# Notebook: a nanobody against a bacterial DUF4426 domain-containing protein

## The starting design and how it sits

The target is a DUF4426 domain-containing protein from Bacteria; the chain used here may be one domain of it. The binder is a nanobody, a single antibody domain that reaches its target mainly through three loops, CDR1, CDR2 and CDR3. Both chains are numbered sequentially from their first residue.

Target sequence: MNTSRILCFLFLCMYSKVTPAAQYLDHGEHRIHYTTFSSMIIPPDVAKAHNIVRSEQRVILNLSVLKLDQSIPVLISGHVTNLLNQRFKLTFNEVVESDALYYLAHHQALEHDTLRYDILVKLTTDEAVPIKFLRRYD

Starting binder sequence: QVQLQESGGGLVQAGGSLRLSCAASGSLSSNNIMGWYRQAPGKEREFVAAISTLGRTDYADSVKGRFTISRDNAKNTVYLQMNSLKPEDTAVYYCAVLDDDNPDGPYWGQGTQVTVSS

Predicted structure:
């Protein structure tokens, strides 16, 4: 299975309508999808292509921005903060797969930690949209 | 610091075409967005088009189908091909670059005037 088909699969799962507790935020005509998943789900050749070390403590953060159901380019920045108030900068890399555009970042999550995500999405309209959420790692 | 230089503006009759260019000098992050914005007299600056380093684009509804944005990554240059121009396209067109390394927002060019006569 080649890298493009694997990343397309991950992208389709993010856009699935069968996710009733969908992780998205609407801002005007834009919908910002965001999700986290284990780096172990990513095939080794895809992880190598994106400089991601696959491990049970490495988490992938995936974001995409839709305008009228089409993914568009955005600028994304942010950080995660653990229970000890240690702050880790998130670096997002653009991924293009056929007609899909999404952004991947990765970070460490240790057992029994709670991470606060603070993400800023700058739209091409020059509007900045904050996204904040928590994830527990028990 | 990034500096932007626009060119290609001018006066054109309705239905005509123009091609804008904008060259960026300085260091850009690998994940940047180059784009075009415009400001007509008495109006707020509005988004026109944007393109990522991997070639993904976004357009304002008012220009979709008539304008095409492109970029040359080796030259750090963005282009805007404007076809089927209308008098309402008359504005100062600004080149912009969105870059993580600038916390104060986009880098902006000085603008180039586009005037479409009826």

In the starting model, CDR2 does much of the work. Binder D58 forms a salt bridge with target K67, S52 hydrogen-bonds to target E94, and L54 and R56 lie against target V96. In CDR1, N31 hydrogen-bonds to the backbone of target F92, while I33 rests on target P73 and V74. In CDR3, L98 covers target K122, D100 meets target L75, and P106 sits by target D126. Framework residues Y37 and F47 contact target T124.

Structures and binding effects alike are computed estimates here, not measurements, and only experiments could confirm them. Each mutant below is compared with the incumbent, the best design so far.

## CDR1 and its neighbours

N31Y/D58Y renders the binder far less potent at binding the target, by prediction, so the starting design remains the incumbent. N31 gives up a small polar side chain that bonded to the backbone of target F92, and D58 gives up the acid paired with target K67. The model offers no reliable placement for either tyrosine. Loss of the negative charge opposite K67 is a plausible contributor, but the two substitutions are not separated.

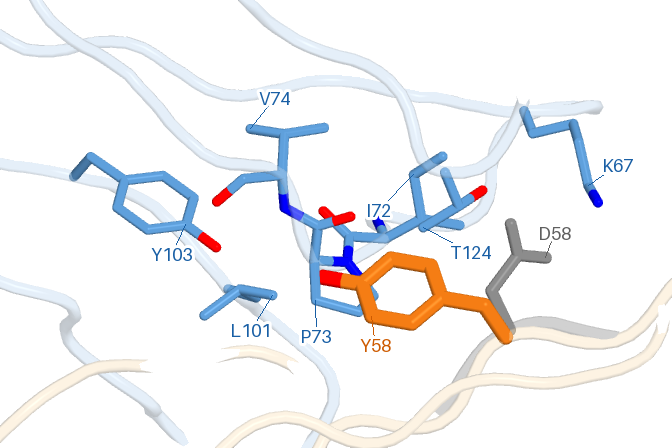
Close-up of D58Y laid onto the earlier design's pose, with the old side chain gray, the new one orange and target residues, including K67, I72 and T124, blue. These views use one predicted model apiece and draw its polar contacts as dashes; the text counts only contacts that most of the models share.

Owing to S52K, the complex is predicted to weaken greatly, and the incumbent stays. S52, in CDR2, hydrogen-bonds to target E94; the replacement has no dependable modelled pose. Lysine's charge is opposite to that of E94, so charge alone does not explain the result. Its much greater size, where a small serine fitted, may be the problem.

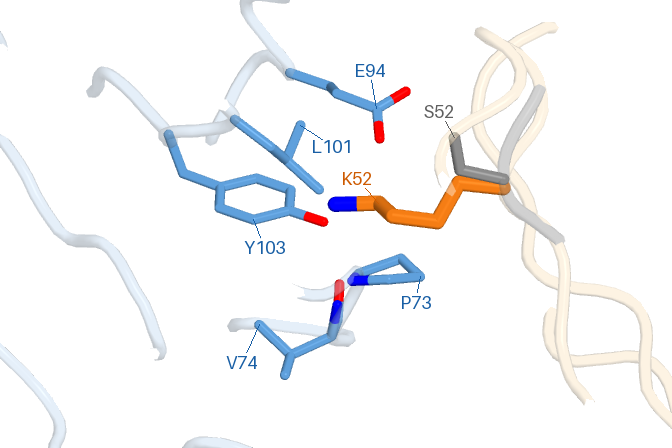
Close-up of S52K laid onto the earlier design's pose, near target E94, P73 and V74.

The N31D/L98Y mutant should bind the target far less avidly than the running best, which is kept. N31 had its bond to the backbone of target F92, and L98, in CDR3, lay on target K122. Neither new side chain can be placed with assurance, so the contacts don't explain the drop or divide it between the two substitutions.

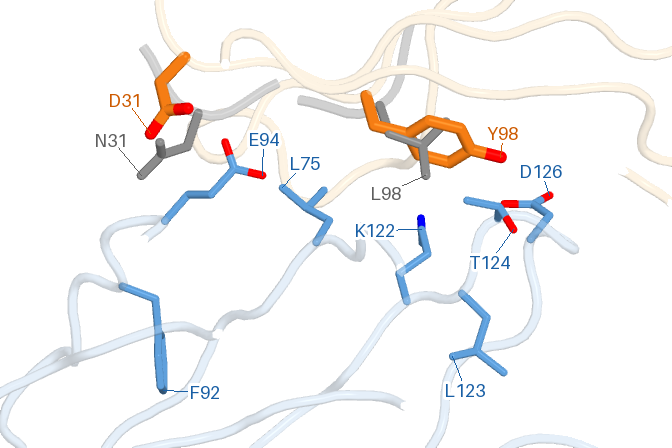
Close-up of N31D and L98Y laid onto the earlier design's pose, with target F92, K122 and D126 among the residues drawn.

The complex formed by the target and the binder bearing I33L is likely tighter than with the running best, and this mutant becomes the incumbent. Residue 33 lies in CDR1 against target P73 and V74, and leucine touches the same pair. Both side chains are greasy and equal in size, so the gain probably reflects a better fit of leucine's shape, though the contacts themselves show no difference.

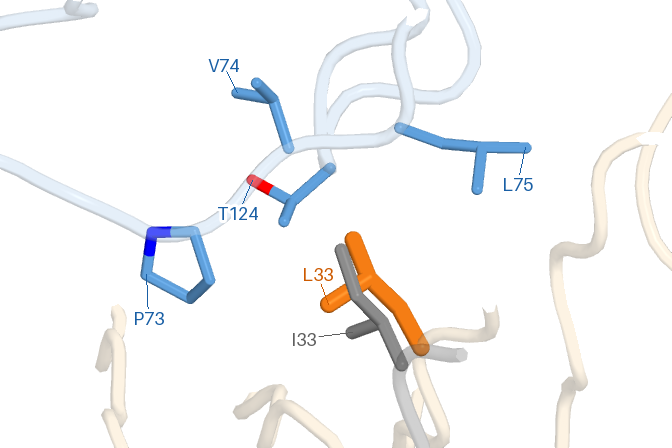
Close-up of I33L beside target P73 and V74.

Predicted change in binding for N31Y/N32W: a large decrease; the incumbent still carries I33L alone. N31 loses its small polar side chain again, while neighbouring N32 had no steady contact to lose. With both aromatic residues left without a credible pose, crowding from two large side chains is only a possibility, and neither can be blamed singly.

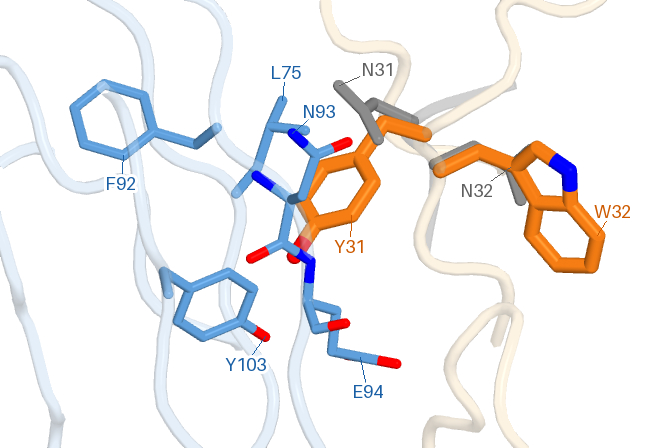
Close-up of N31Y and N32W, with target L75, F92 and E94 among the residues drawn.

## CDR2 and CDR3 across the target's strands

The predicted affinity of the R56V/D100E variant, set against the running best, comes out ahead, and both substitutions are carried forward. In CDR2, R56 lay on target V96 and L101 and hydrogen-bonded to the backbone of the target's D99; V56 loses that bond but keeps the greasy pair and adds target P73. In CDR3, D100 rested on target L75, whereas E100 only grazes its surroundings. A small nonpolar side chain plausibly suits V96 and L101, but the credit is shared.

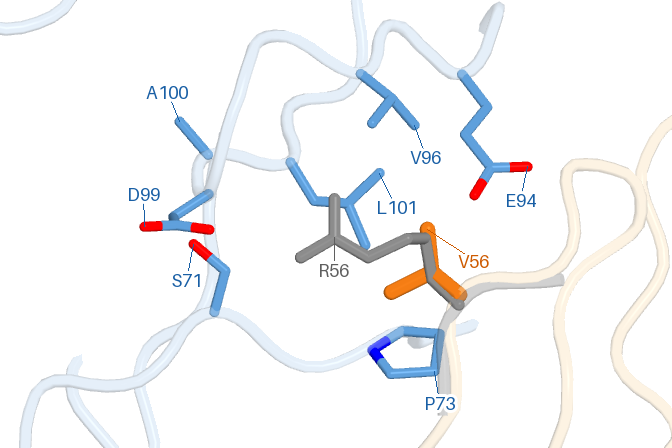
Close-up of R56V near target P73, V96 and L101.

L54M renders the binder neither more nor less potent at binding the target, as computed, and the incumbent is retained. In CDR2, both leucine and methionine cover target E94 and V96, and the backbone hydrogen bond to E94 survives. D58 loses a hydrogen bond to target T124. The two side chains are alike in size and greasiness, which fits the even result.

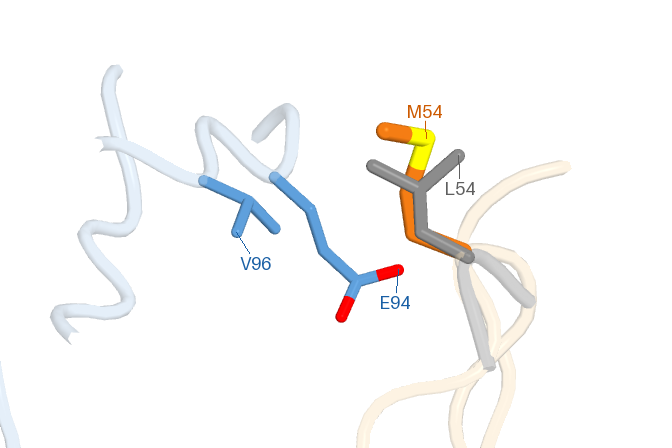
Close-up of L54M beside target E94 and V96.

Owing to L54S/L98Y, the complex is predicted to strengthen, and this pair enters the incumbent. S54 gives up contact with target V96, keeps its backbone hydrogen bond to target E94 and adds one from its side chain. Y98 still covers target L75 and K122 and gains a hydrogen bond to target D126. Elsewhere, binder E100 now forms a salt bridge with target K89. Added polar contacts may explain the gain, without showing which substitution matters more.

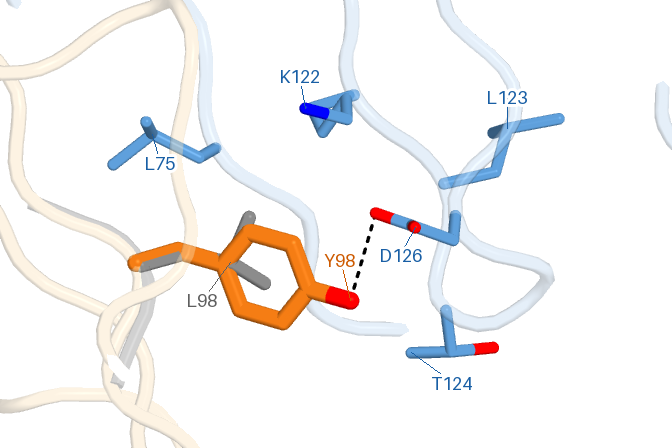
Close-up of L98Y, with target L75, K122 and D126 among the residues drawn.

The D99Y mutant should bind the target less avidly than the running best, so it is set aside. Binder D99, in CDR3, just brushes target L75, and the much larger tyrosine does no more. Backbone hydrogen bonds from T53 to target E94 and from G105 to target K122 disappear, while N102 gains one to K122. The added bulk may disturb the loop without earning contact of its own.

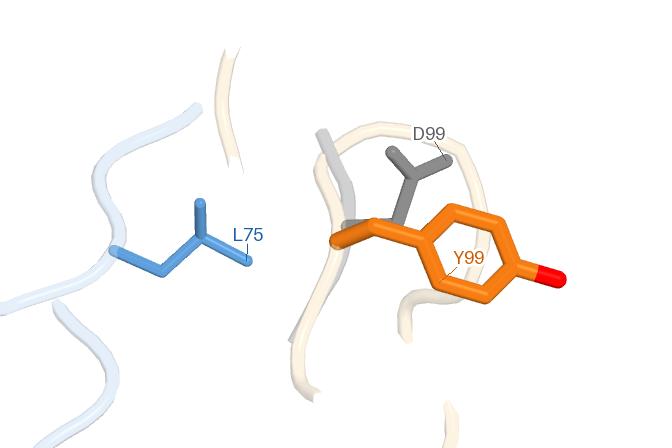
Close-up of D99Y beside target L75.

The complex formed by the target and the binder bearing S52I/P106H is likely far looser than with the running best, which stands. S52 loses the polar group that bonded to target E94; P106, late in CDR3, had only light contact with target K122 and D126. No trustworthy pose emerges for either replacement. Isoleucine cannot make serine's side-chain hydrogen bond, a plausible cost, but the histidine's share is unknown.

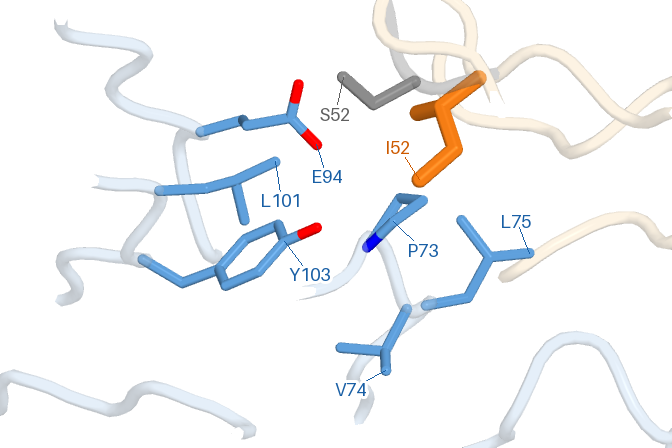
Close-up of S52I, with target E94, P73 and V74 among the residues drawn.

## Between E94 and D126

Predicted change in binding for S52T/Y98H: a decrease, and the incumbent is unchanged. T52 keeps the hydrogen bond to target E94 and even adds packing there. H98 stays on target K122 but loses L75 and the bond to D126, gaining one to the backbone of target L123. N31's bond to the backbone of target I76 also goes. The losses around residue 98 may outweigh the gains, though the pair is not separated.

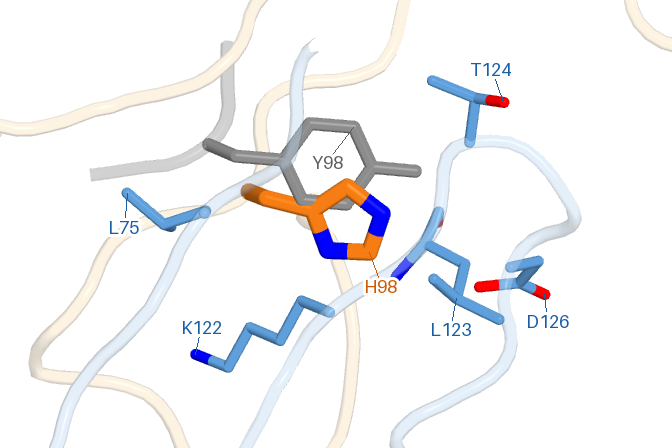
Close-up of Y98H, with target L75, K122, L123 and D126 among the residues drawn.

The predicted affinity of the N31D/P103E variant, set against the running best, comes out far behind, so neither substitution is kept. N31 was bonded to the backbone of target I76, and P103, in CDR3, lightly touched target S77 and K122. Both new acids lack a settled pose, leaving the cause open.

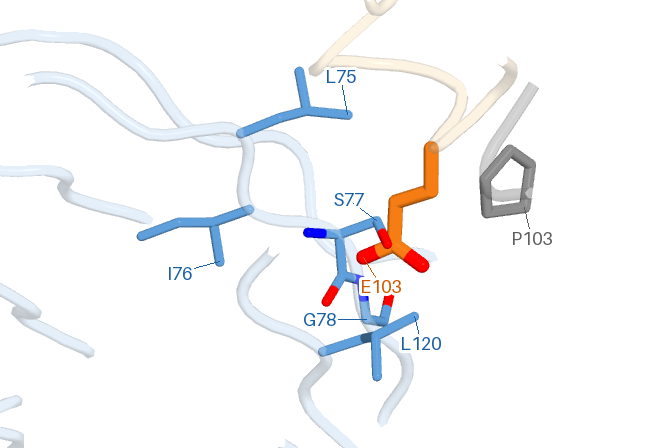
Close-up of P103E laid onto the earlier design's pose, near target L75, I76 and S77.

V56R renders the binder far less potent at binding the target, according to the model, and V56 stays. Arginine still covers target V96 and L101 and hydrogen-bonds to the backbone of the target's D99 and A100. Yet S54 no longer packs on target E94, and T53 loses its backbone bond there. A long charged side chain may sit poorly on this greasy patch, outweighing its extra bonds.

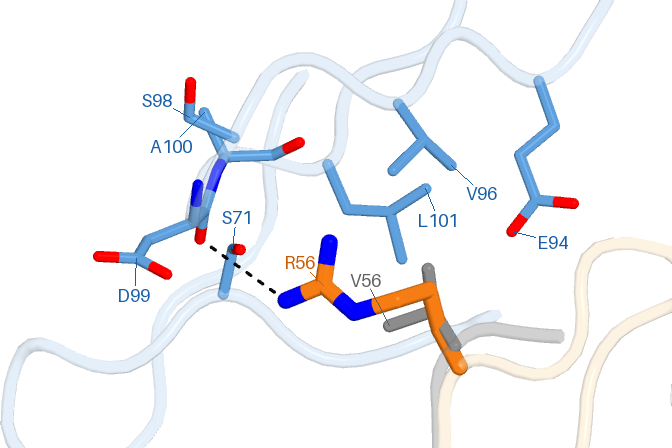
Close-up of V56R near target V96, D99, A100 and L101.

Owing to N32M/P106H, the complex is predicted to weaken greatly, and the incumbent holds. M32 loses N32's faint touch on target L75, and H106 keeps only a light one on D126. Backbone hydrogen bonds from T53 to target E94 and from G105 to target K122 vanish, as does N31's bond to the backbone of I76. These losses fit a weaker complex but do not assign blame.

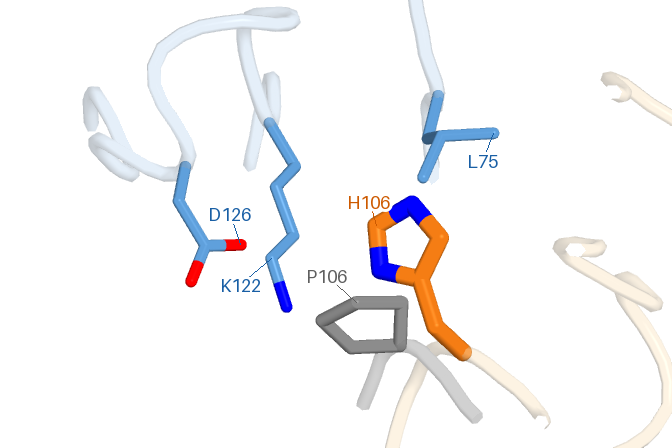
Close-up of P106H near target L75, K122 and D126.

The D58L mutant should bind the target less avidly than the running best, and D58 is retained. Leucine keeps contact with target I72 and P73 and adds T124, but the salt bridge to target K67 is gone. An uncharged side chain cannot replace that pairing, which is the likely reason.

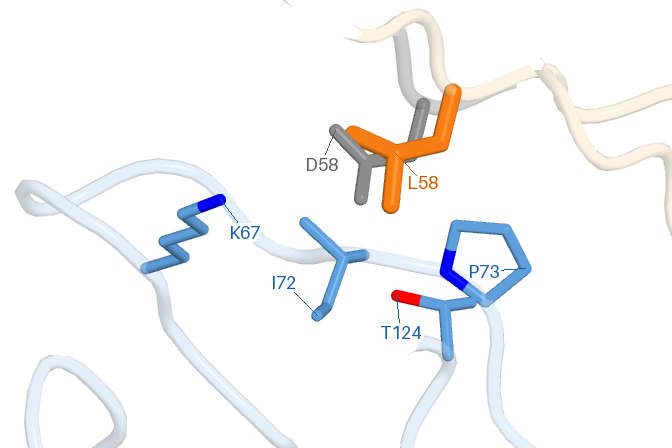
Close-up of D58L beside target K67, I72, P73 and T124.

## The CDR3 edge

The complex formed by the target and the binder bearing Y98P is likely far looser than with the running best, so Y98 remains. Proline still touches target L75 but loses K122 and the hydrogen bond to D126. Its small, nonpolar side chain cannot supply what the tyrosine did, a probable part of the cost.

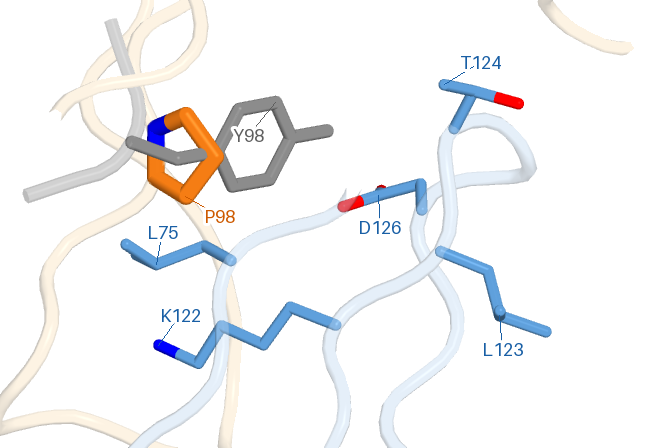
Close-up of Y98P, with target L75, K122 and D126 among the residues drawn.

Predicted change in binding for P106W: a large decrease, leaving P106 in place. Tryptophan only skims target L123 and D126, despite its size. Nearby, Y98 loses its hydrogen bond to D126, so the bulky ring may be disturbing its neighbours.

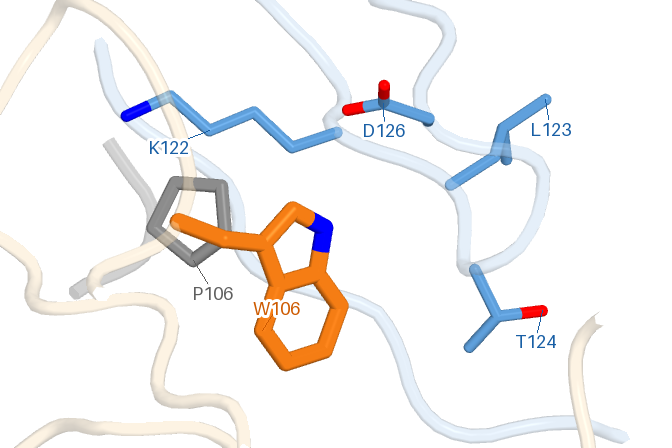
Close-up of P106W near target K122, L123, T124 and D126.

The predicted affinity of the Y98Q variant, set against the running best, comes out behind, and the incumbent stands. Glutamine still covers target L75 and K122 but makes no hydrogen bond to D126. It is polar but lacks tyrosine's aromatic ring, and losing both the ring and the D126 bond may explain the drop.

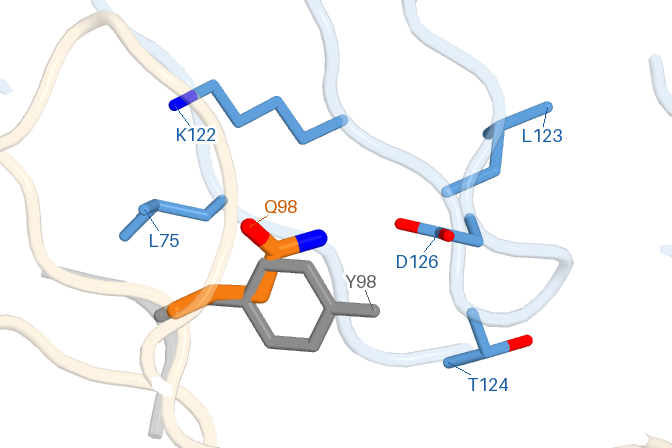
Close-up of Y98Q, with target L75, K122 and D126 among the residues drawn.

## The whole interface

The overall best is the incumbent carrying I33L, L54S, R56V, L98Y and D100E, predicted to bind far more strongly than the starting design.

Final binder sequence: QVQLQESGGGLVQAGGSLRLSCAASGSLSSNNLMGWYRQAPGKEREFVAAISTSGVTDYADSVKGRFTISRDNAKNTVYLQMNSLKPEDTAVYYCAVYDEDNPDGPYWGQGTQVTVSS

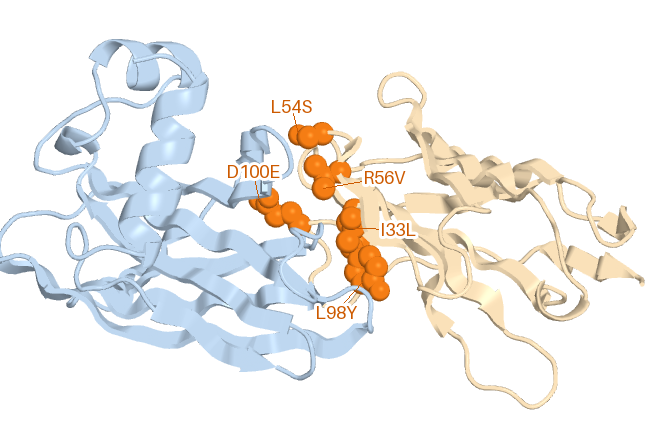
The whole final complex, with the target pale blue, the binder pale orange and the side chains that differ from the start shown as orange spheres.

## What this target wants from a binder

The predictions favor an acid at binder position 58, facing target K67; leucine there keeps greasy contact but loses the salt bridge. At 52 they favor a small serine near target E94 and speak clearly against lysine. Isoleucine and threonine also fared poorly, though only alongside other substitutions. Serine at 54 adds a polar contact to E94, but its benefit was seen only together with L98Y.

For the greasy patches, the predictions favor leucine at 33 against target P73 and V74, and valine rather than arginine at 56 against V96 and L101. An extra hydrogen bond does not guarantee a gain.

At 98, tyrosine suits target L75, K122 and D126 better than proline or glutamine. Its advantage over leucine is less certain, because that exchange never stood alone. Acids at 100 and 101 can pair with target K89, although D100E also arrived in company.

It seems best to keep proline at 106, avoiding tryptophan, and to avoid tyrosine at 99. N31 is worth preserving for its bond to the target's backbone, with some doubt, since its replacements were tried only in pairs. Framework Y37 and F47 meet target T124 but were never varied, so their importance remains open.